User: My target is a GIY-YIG domain-containing protein with this sequence: MAAVDEIAKSWNVYVVRCADGSLYTGIATDVGRRLDEHRHSDRGAKYLRGRGPLALVFAGEVSDRSHASRVEHRIKRLSKARKEALLRSPAELRVLMQAW

The starting design is a 90-residue minibinder: SPKMTADFKAIMRKYAERIADKLGGEKGKDSAAESYAAIELAAADKIDKPLTLDLSFVLENGKTVDIKFAIKSIEDLFDYFFAVLDALEQ

A model of the two together, with the target as the first chain:
Amino acid sequence: MAAVDEIAKSWNVYVVRCADGSLYTGIATDVGRRLDEHRHSDRGAKYLRGRGPLALVFAGEVSDRSHASRVEHRIKRLSKARKEALLRSPAELRVLMQAW
Amino acid sequence: SPKMTADFKAIMRKYAERIADKLGGEKGKDSAAESYAAIELAAADKIDKPLTLDLSFVLENGKTVDIKFAIKSIEDLFDYFFAVLDALEQ
């Protein structure tokens, strides 16, 4: 039980690119499963319905859910231009995330 | 880690220099100096009173932009740099 909980507690921030080029930011413990939900089920984000194909363009691990939420919030507030710049430099984004 | 801190400062200085280049002249030089000092304090966790960063400039369309932030942490400094860059790079 404790080992499973530690694996399940791995939080990630991810960014998806939609077919029209728009970006979606989310958090999840299992990015692959969450992306599957977005692609194939009613449990996915309403915003992403009909916007496929969806491309995962970034995923990065953070320390916990609270940290994931802070990073998600900061990325969502960035301009499109700033998001694109950071996605072209994912190593920089990973460093910045540790400060957020 | 010392490498992580150095990486943060390098990225932050890059933003400060980009802003200074876009402002130009004495305003650019003053902005860079102020930003470098803020970066050192934030990276050392020595902001015990909020620093105020206050920048005004005129866009090519004639509009005045006034950006004033109270910097209490490194996170506020990122917000400041991004707000200024967004305004300058519209």

How does it sit on the target?

Advisor: It uses two helices. On binder helix 1, D7, F8 and I11 gather around target V95, while K14 forms a salt bridge with target E92. On helix 3, F78 and F82 lie against a largely hydrophobic patch that includes target L78, L96 and W100. Acidic binder residues flank them: E75 and D79 pair with target R74, and D86 and E89 with target R82.

All structures and shifts in binding discussed here are computed, with no measurement to confirm them.

User: What does E75Y do on helix 3?

Advisor: This mutant is predicted to bind better. The tyrosine gives up the salt bridge with target R74, but still rests against R74 and W100 and adds a hydrogen bond to the backbone of target A99. Nearby contacts shift too, so the source of the gain is uncertain. E75Y enters the parent sequence, the best design so far and the basis for each comparison.

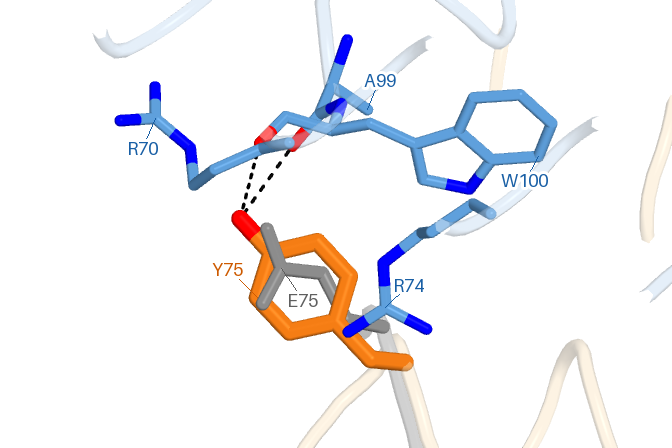
E75Y beside target R70, R74, A99 and W100, with the old side chain gray, the new one orange and target residues blue. The close-ups each come from a single predicted structure, whose polar contacts are dashed; the discussion ignores those that don't recur across predictions.

User: And E89S, near the binder's C-terminus?

Advisor: Predicted affinity decreases. Glutamate forms a salt bridge with target R82, whereas the short, neutral serine makes no lasting contact. Losing that charge pair is the likely cost, and E89 stays.

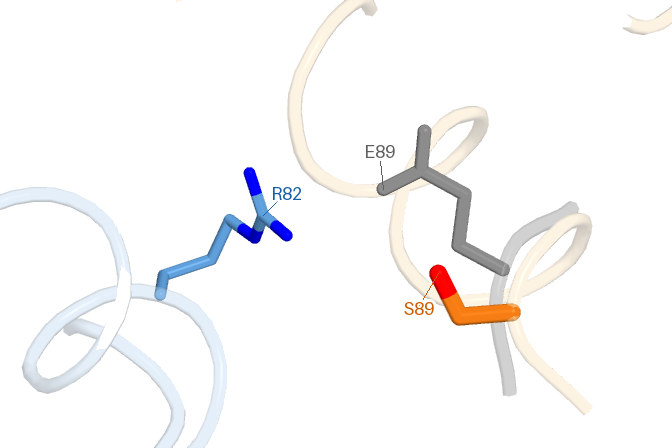
E89S with target R82.

User: What about Y75F?

Advisor: It ranks about the same. Without the hydroxyl, the hydrogen bond to target A99 disappears, but the ring touches target R74, A99 and W100. That suggests the bond is dispensable. The parent sequence keeps Y75.

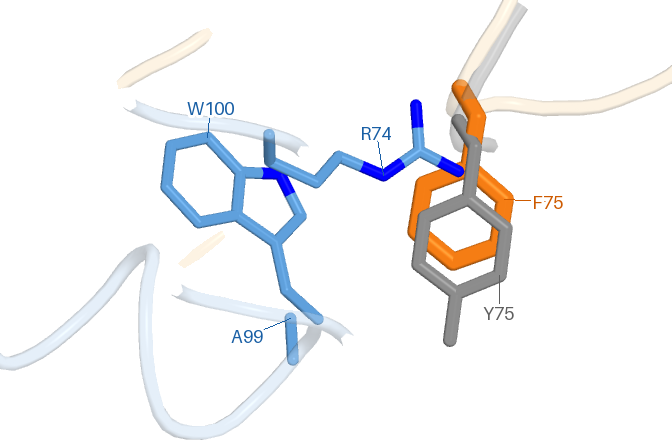
Y75F with target R74, A99 and W100.

User: How do Y75E and D86W fare together?

Advisor: The mutant ranks far worse and is dropped. It has no reliable predicted placement, so its contacts cannot be read. Y75E undoes the earlier gain, while D86W puts a bulky ring where aspartate hydrogen bonds to target S79 and pairs with target R82. Both replacements may contribute.

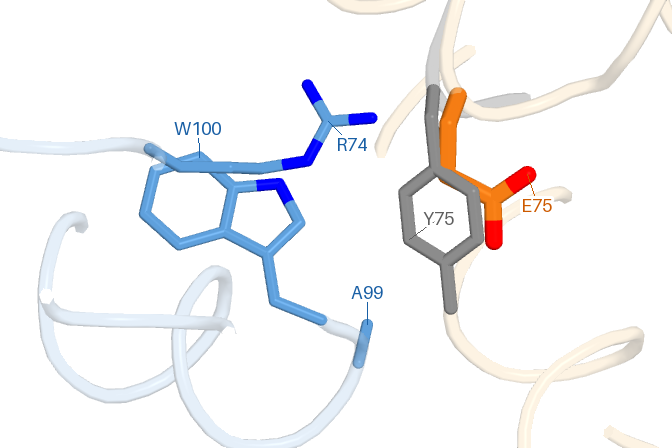
Y75E with target R74, A99 and W100.

User: What happens with F78N plus D86E?

Advisor: Predicted affinity is essentially unchanged. Binder F78 lies against target L96 and W100, whereas asparagine hydrogen bonds to W100. Binder E86 preserves the hydrogen bond to target S79 but loses the salt bridge with R82, and binder F82 now reaches target W100. Gains and losses may offset each other. Neither replacement is carried forward.

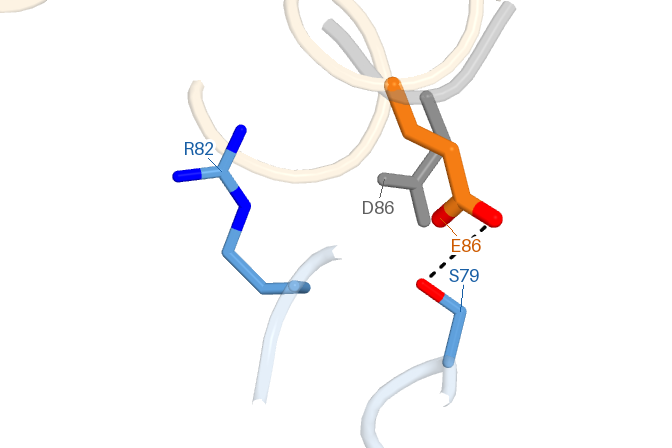
D86E with target S79 and R82.

User: On helix 1, what does D7I do?

Advisor: It is predicted to bind far worse, so D7 stays. Both side chains touch target V95. Elsewhere, binder M4 loses contact with target Q98, and binder D86 fits less closely against target R82, but these small shifts do not explain so large a drop.

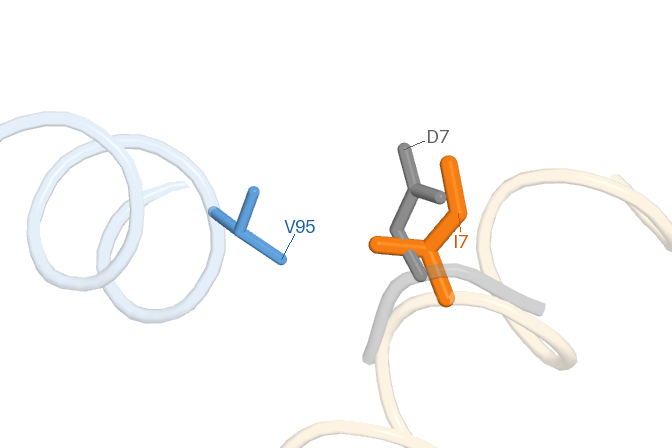
D7I with target V95.

User: And F8M together with I11L?

Advisor: This pair ranks better, and both replacements join the parent sequence. In the previous parent, F8 touches target L96 and A99; methionine instead meets Q98 and A99. Leucine keeps the isoleucine's contacts with target E92 and V95 and adds L96. Binder R18 also gains a salt bridge with target E92, and binder F82 reaches L96, although binder F78 loses target W100. The flexible methionine and differently branched leucine may fit this target helix more comfortably, but neither can be credited alone.

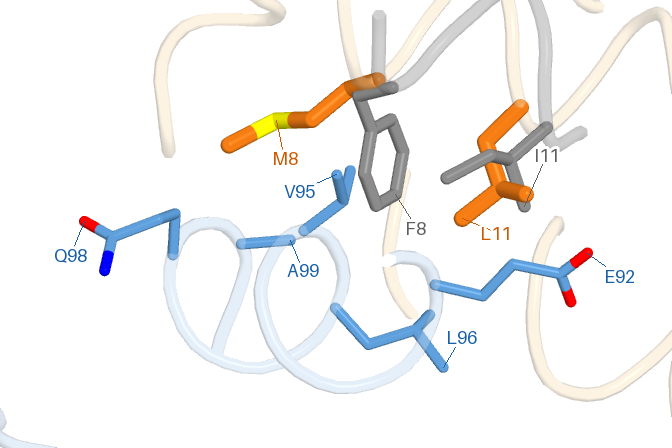
I11L and F8M with target E92, V95, L96, Q98 and A99.

User: How does D86Q compare?

Advisor: Predicted affinity decreases sharply, and D86 is retained. Aspartate engages target S79 and R82, while the glutamine mutant cannot be placed with confidence. Glutamate, similar in size to glutamine, is tolerated alongside F78N even without the salt bridge, so negative charge here may matter more than that particular pairing.

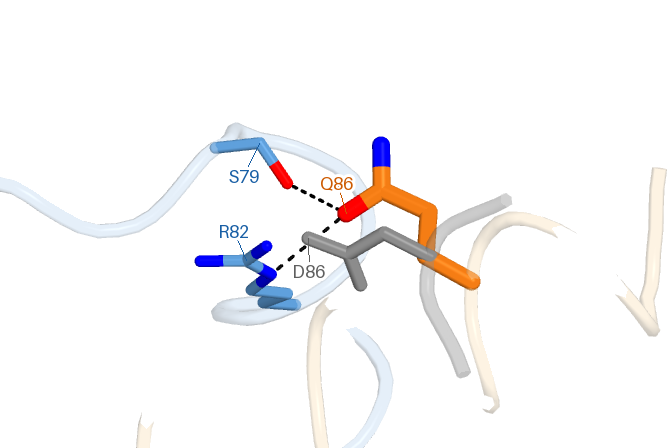
D86Q with target S79 and R82.

User: What about Y75P?

Advisor: It is predicted to bind better and becomes the parent sequence. Proline touches only target W100, giving up the tyrosine's contact with R74 and hydrogen bond to A99. Meanwhile binder P2 reaches target A99 and binder M8 reaches V95, while binder L11 loses target L96 and R18 loses its salt bridge. Proline is often tolerated near the start of a helix, and its compact ring may let the binder settle differently.

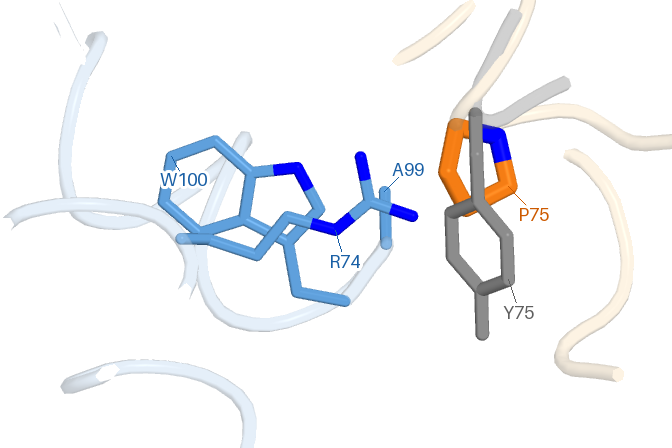
Y75P with target R74, A99 and W100.

User: Does K14R change anything?

Advisor: The ranking hardly moves. Lysine forms a salt bridge with target E92, whereas arginine only grazes it. The exact pairing seems to matter little, at least with the positive charge preserved. K14 remains.

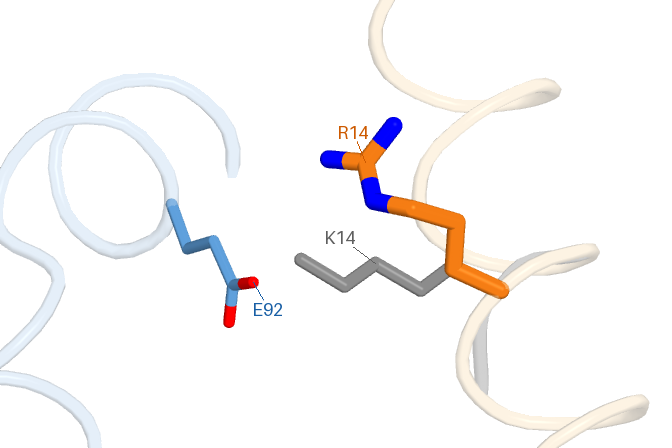
K14R with target E92.

User: And P75F?

Advisor: This mutant ranks worse, so proline stays. Phenylalanine touches target R74 and A99 as well as W100, and binder L11 regains target L96, but binder P2 loses A99. The result agrees with phenylalanine matching tyrosine earlier: broader contact at this position does not ensure a better prediction.

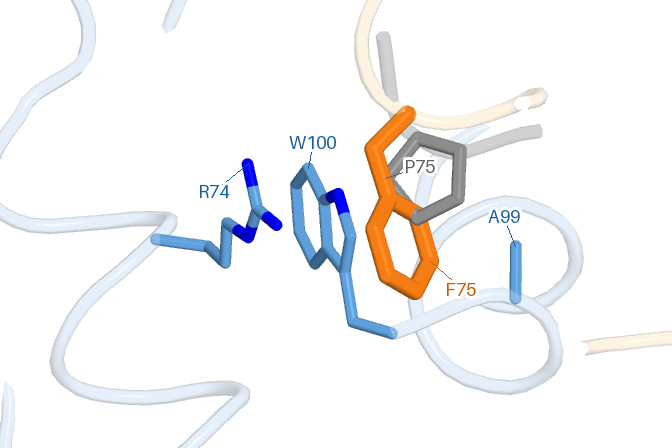
P75F with target R74, A99 and W100.

User: What does F82K do?

Advisor: It is predicted to bind far worse and is set aside. Binder F82 nestles against target L78, R82 and L96, and with lysine no dependable binding arrangement emerges. A positive charge is probably a poor match for two leucines and an arginine, all of which can accommodate an aromatic ring.

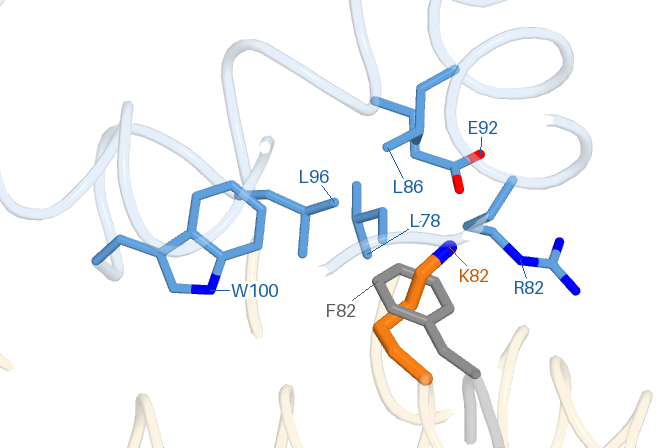
F82K with target L78, R82, L86, E92, L96 and W100.

User: How about L11N with Y15L, both on helix 1?

Advisor: Predicted affinity decreases greatly. Binder L11 sits against target E92 and V95, which asparagine only brushes. Binder Y15 hydrogen bonds to target E92, while leucine there has no persistent contact. Lost hydrophobic contact and the lost bond could each matter, and neither replacement is kept.

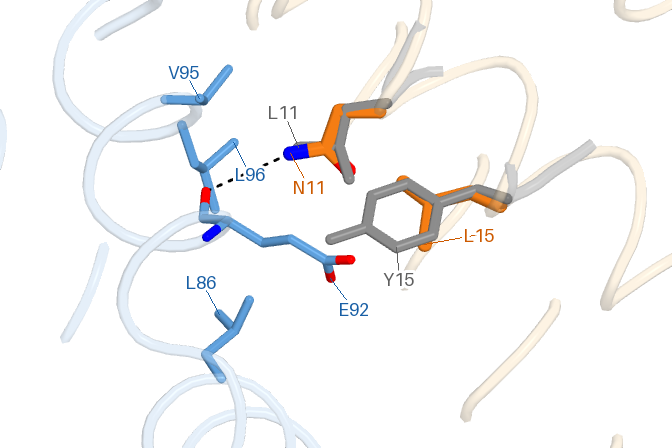
L11N and Y15L with target L86, E92, V95 and L96.

User: What happens with V65K?

Advisor: It ranks level with the parent sequence and is not adopted. This position lies on the binder's second strand, where neither valine nor lysine makes sustained contact with the target, which probably explains the indifference.

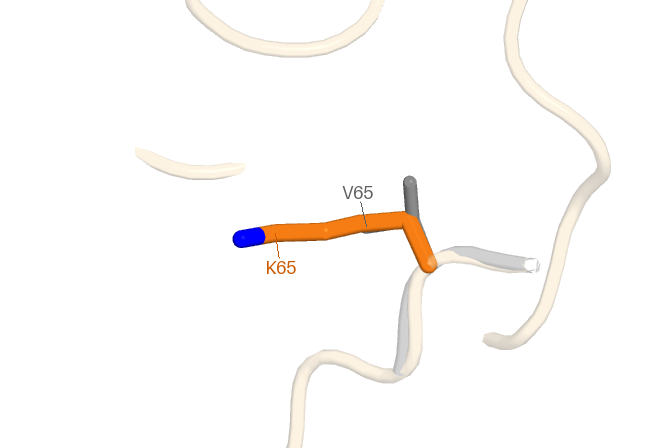
V65K, with no target residue close enough to be drawn.

User: And L85Y, on helix 3?

Advisor: The mutant is predicted to bind worse. Leucine only skims target R82, while tyrosine lies firmly against it. That added contact does not account for the decline. The parent sequence retains L85.

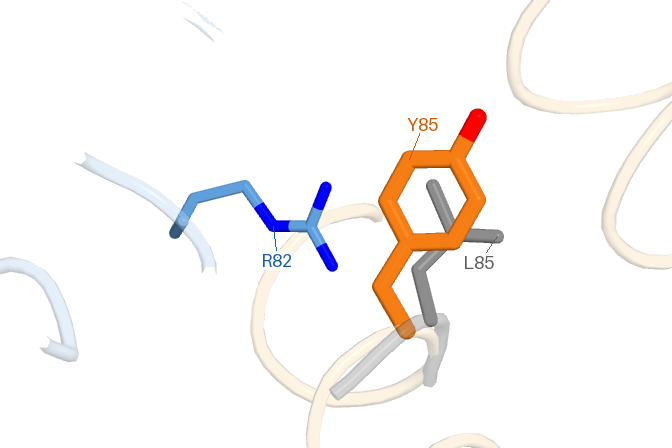
L85Y with target R82.

User: How does P75Q fare?

Advisor: Predicted affinity stays about the same, and P75 is kept. Glutamine trades proline's contact with target W100 for contact with R74 and a hydrogen bond to the A99 backbone. Proline's rigidity therefore seems unnecessary. Both residues are neutral and smaller than the aromatics, which may be what suits this spot.

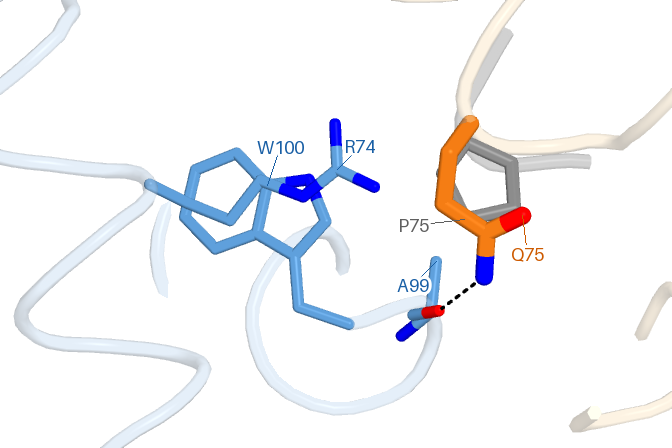
P75Q with target R74, A99 and W100.

User: What about D7V combined with F82K?

Advisor: It ranks far worse, and the parent sequence is unchanged. Binder D7 normally touches target V95, and F82 meets target L78, R82 and L96, but this mutant's position on the target is too uncertain to assign contacts. F82K alone causes a large drop, so the effect of D7V cannot be judged.

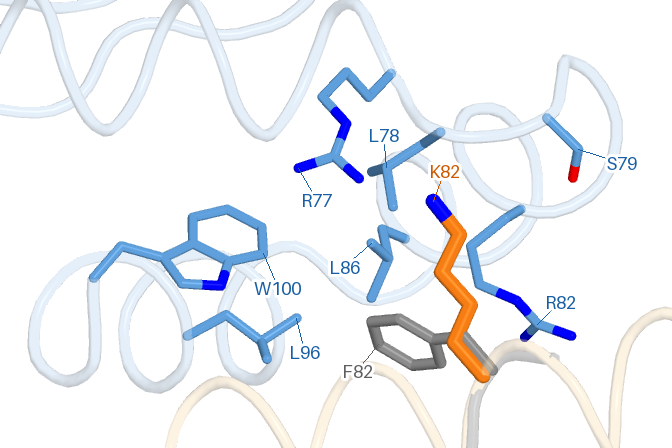
F82K, with the mutant laid onto the earlier design's pose, beside target R77, L78, S79, R82, L86, L96 and W100.

User: Which design ranks best overall?

Advisor: The one with F8M, I11L and E75P relative to the start. It is predicted to bind far better than the starting design, and its interface is modelled with confidence.

Its sequence is: SPKMTADMKALMRKYAERIADKLGGEKGKDSAAESYAAIELAAADKIDKPLTLDLSFVLENGKTVDIKFAIKSIPDLFDYFFAVLDALEQ

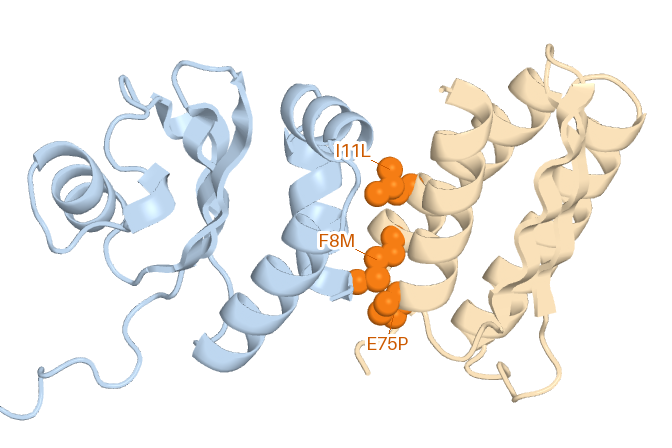
The whole final complex, with the target pale blue, the binder pale orange and side chains that differ from the start as orange spheres.

User: What does this target want from a binder?

Advisor: The predictions favor a hydrophobic center bordered by acidic residues. On binder helix 3, that means F82 against target L78, R82 and L96, with negative charges at 86 and 89 near target R82. Binder D79 pairs with target R74, though no mutant tests it. Binder F78 adds hydrophobic contact, but asparagine is tolerated there together with D86E. At binder position 75, proline or glutamine ranks above the aromatics, with glutamate lowest.

On helix 1, the predictions favor M8 and L11 as a pair along the target stretch from E92 to A99, with D7 retained beside target V95. Binder Y15 offers a hydrogen bond to target E92, though it is only varied together with L11, and either lysine or arginine serves at 14.

The binder replacements they disfavor are lysine at 82, loss of the charge at 86 or 89, isoleucine at 7, tyrosine at 85, and L11N combined with Y15L. At binder positions 75 and 85, a large ring touches more of the target, yet the predictions prefer the smaller proline and leucine.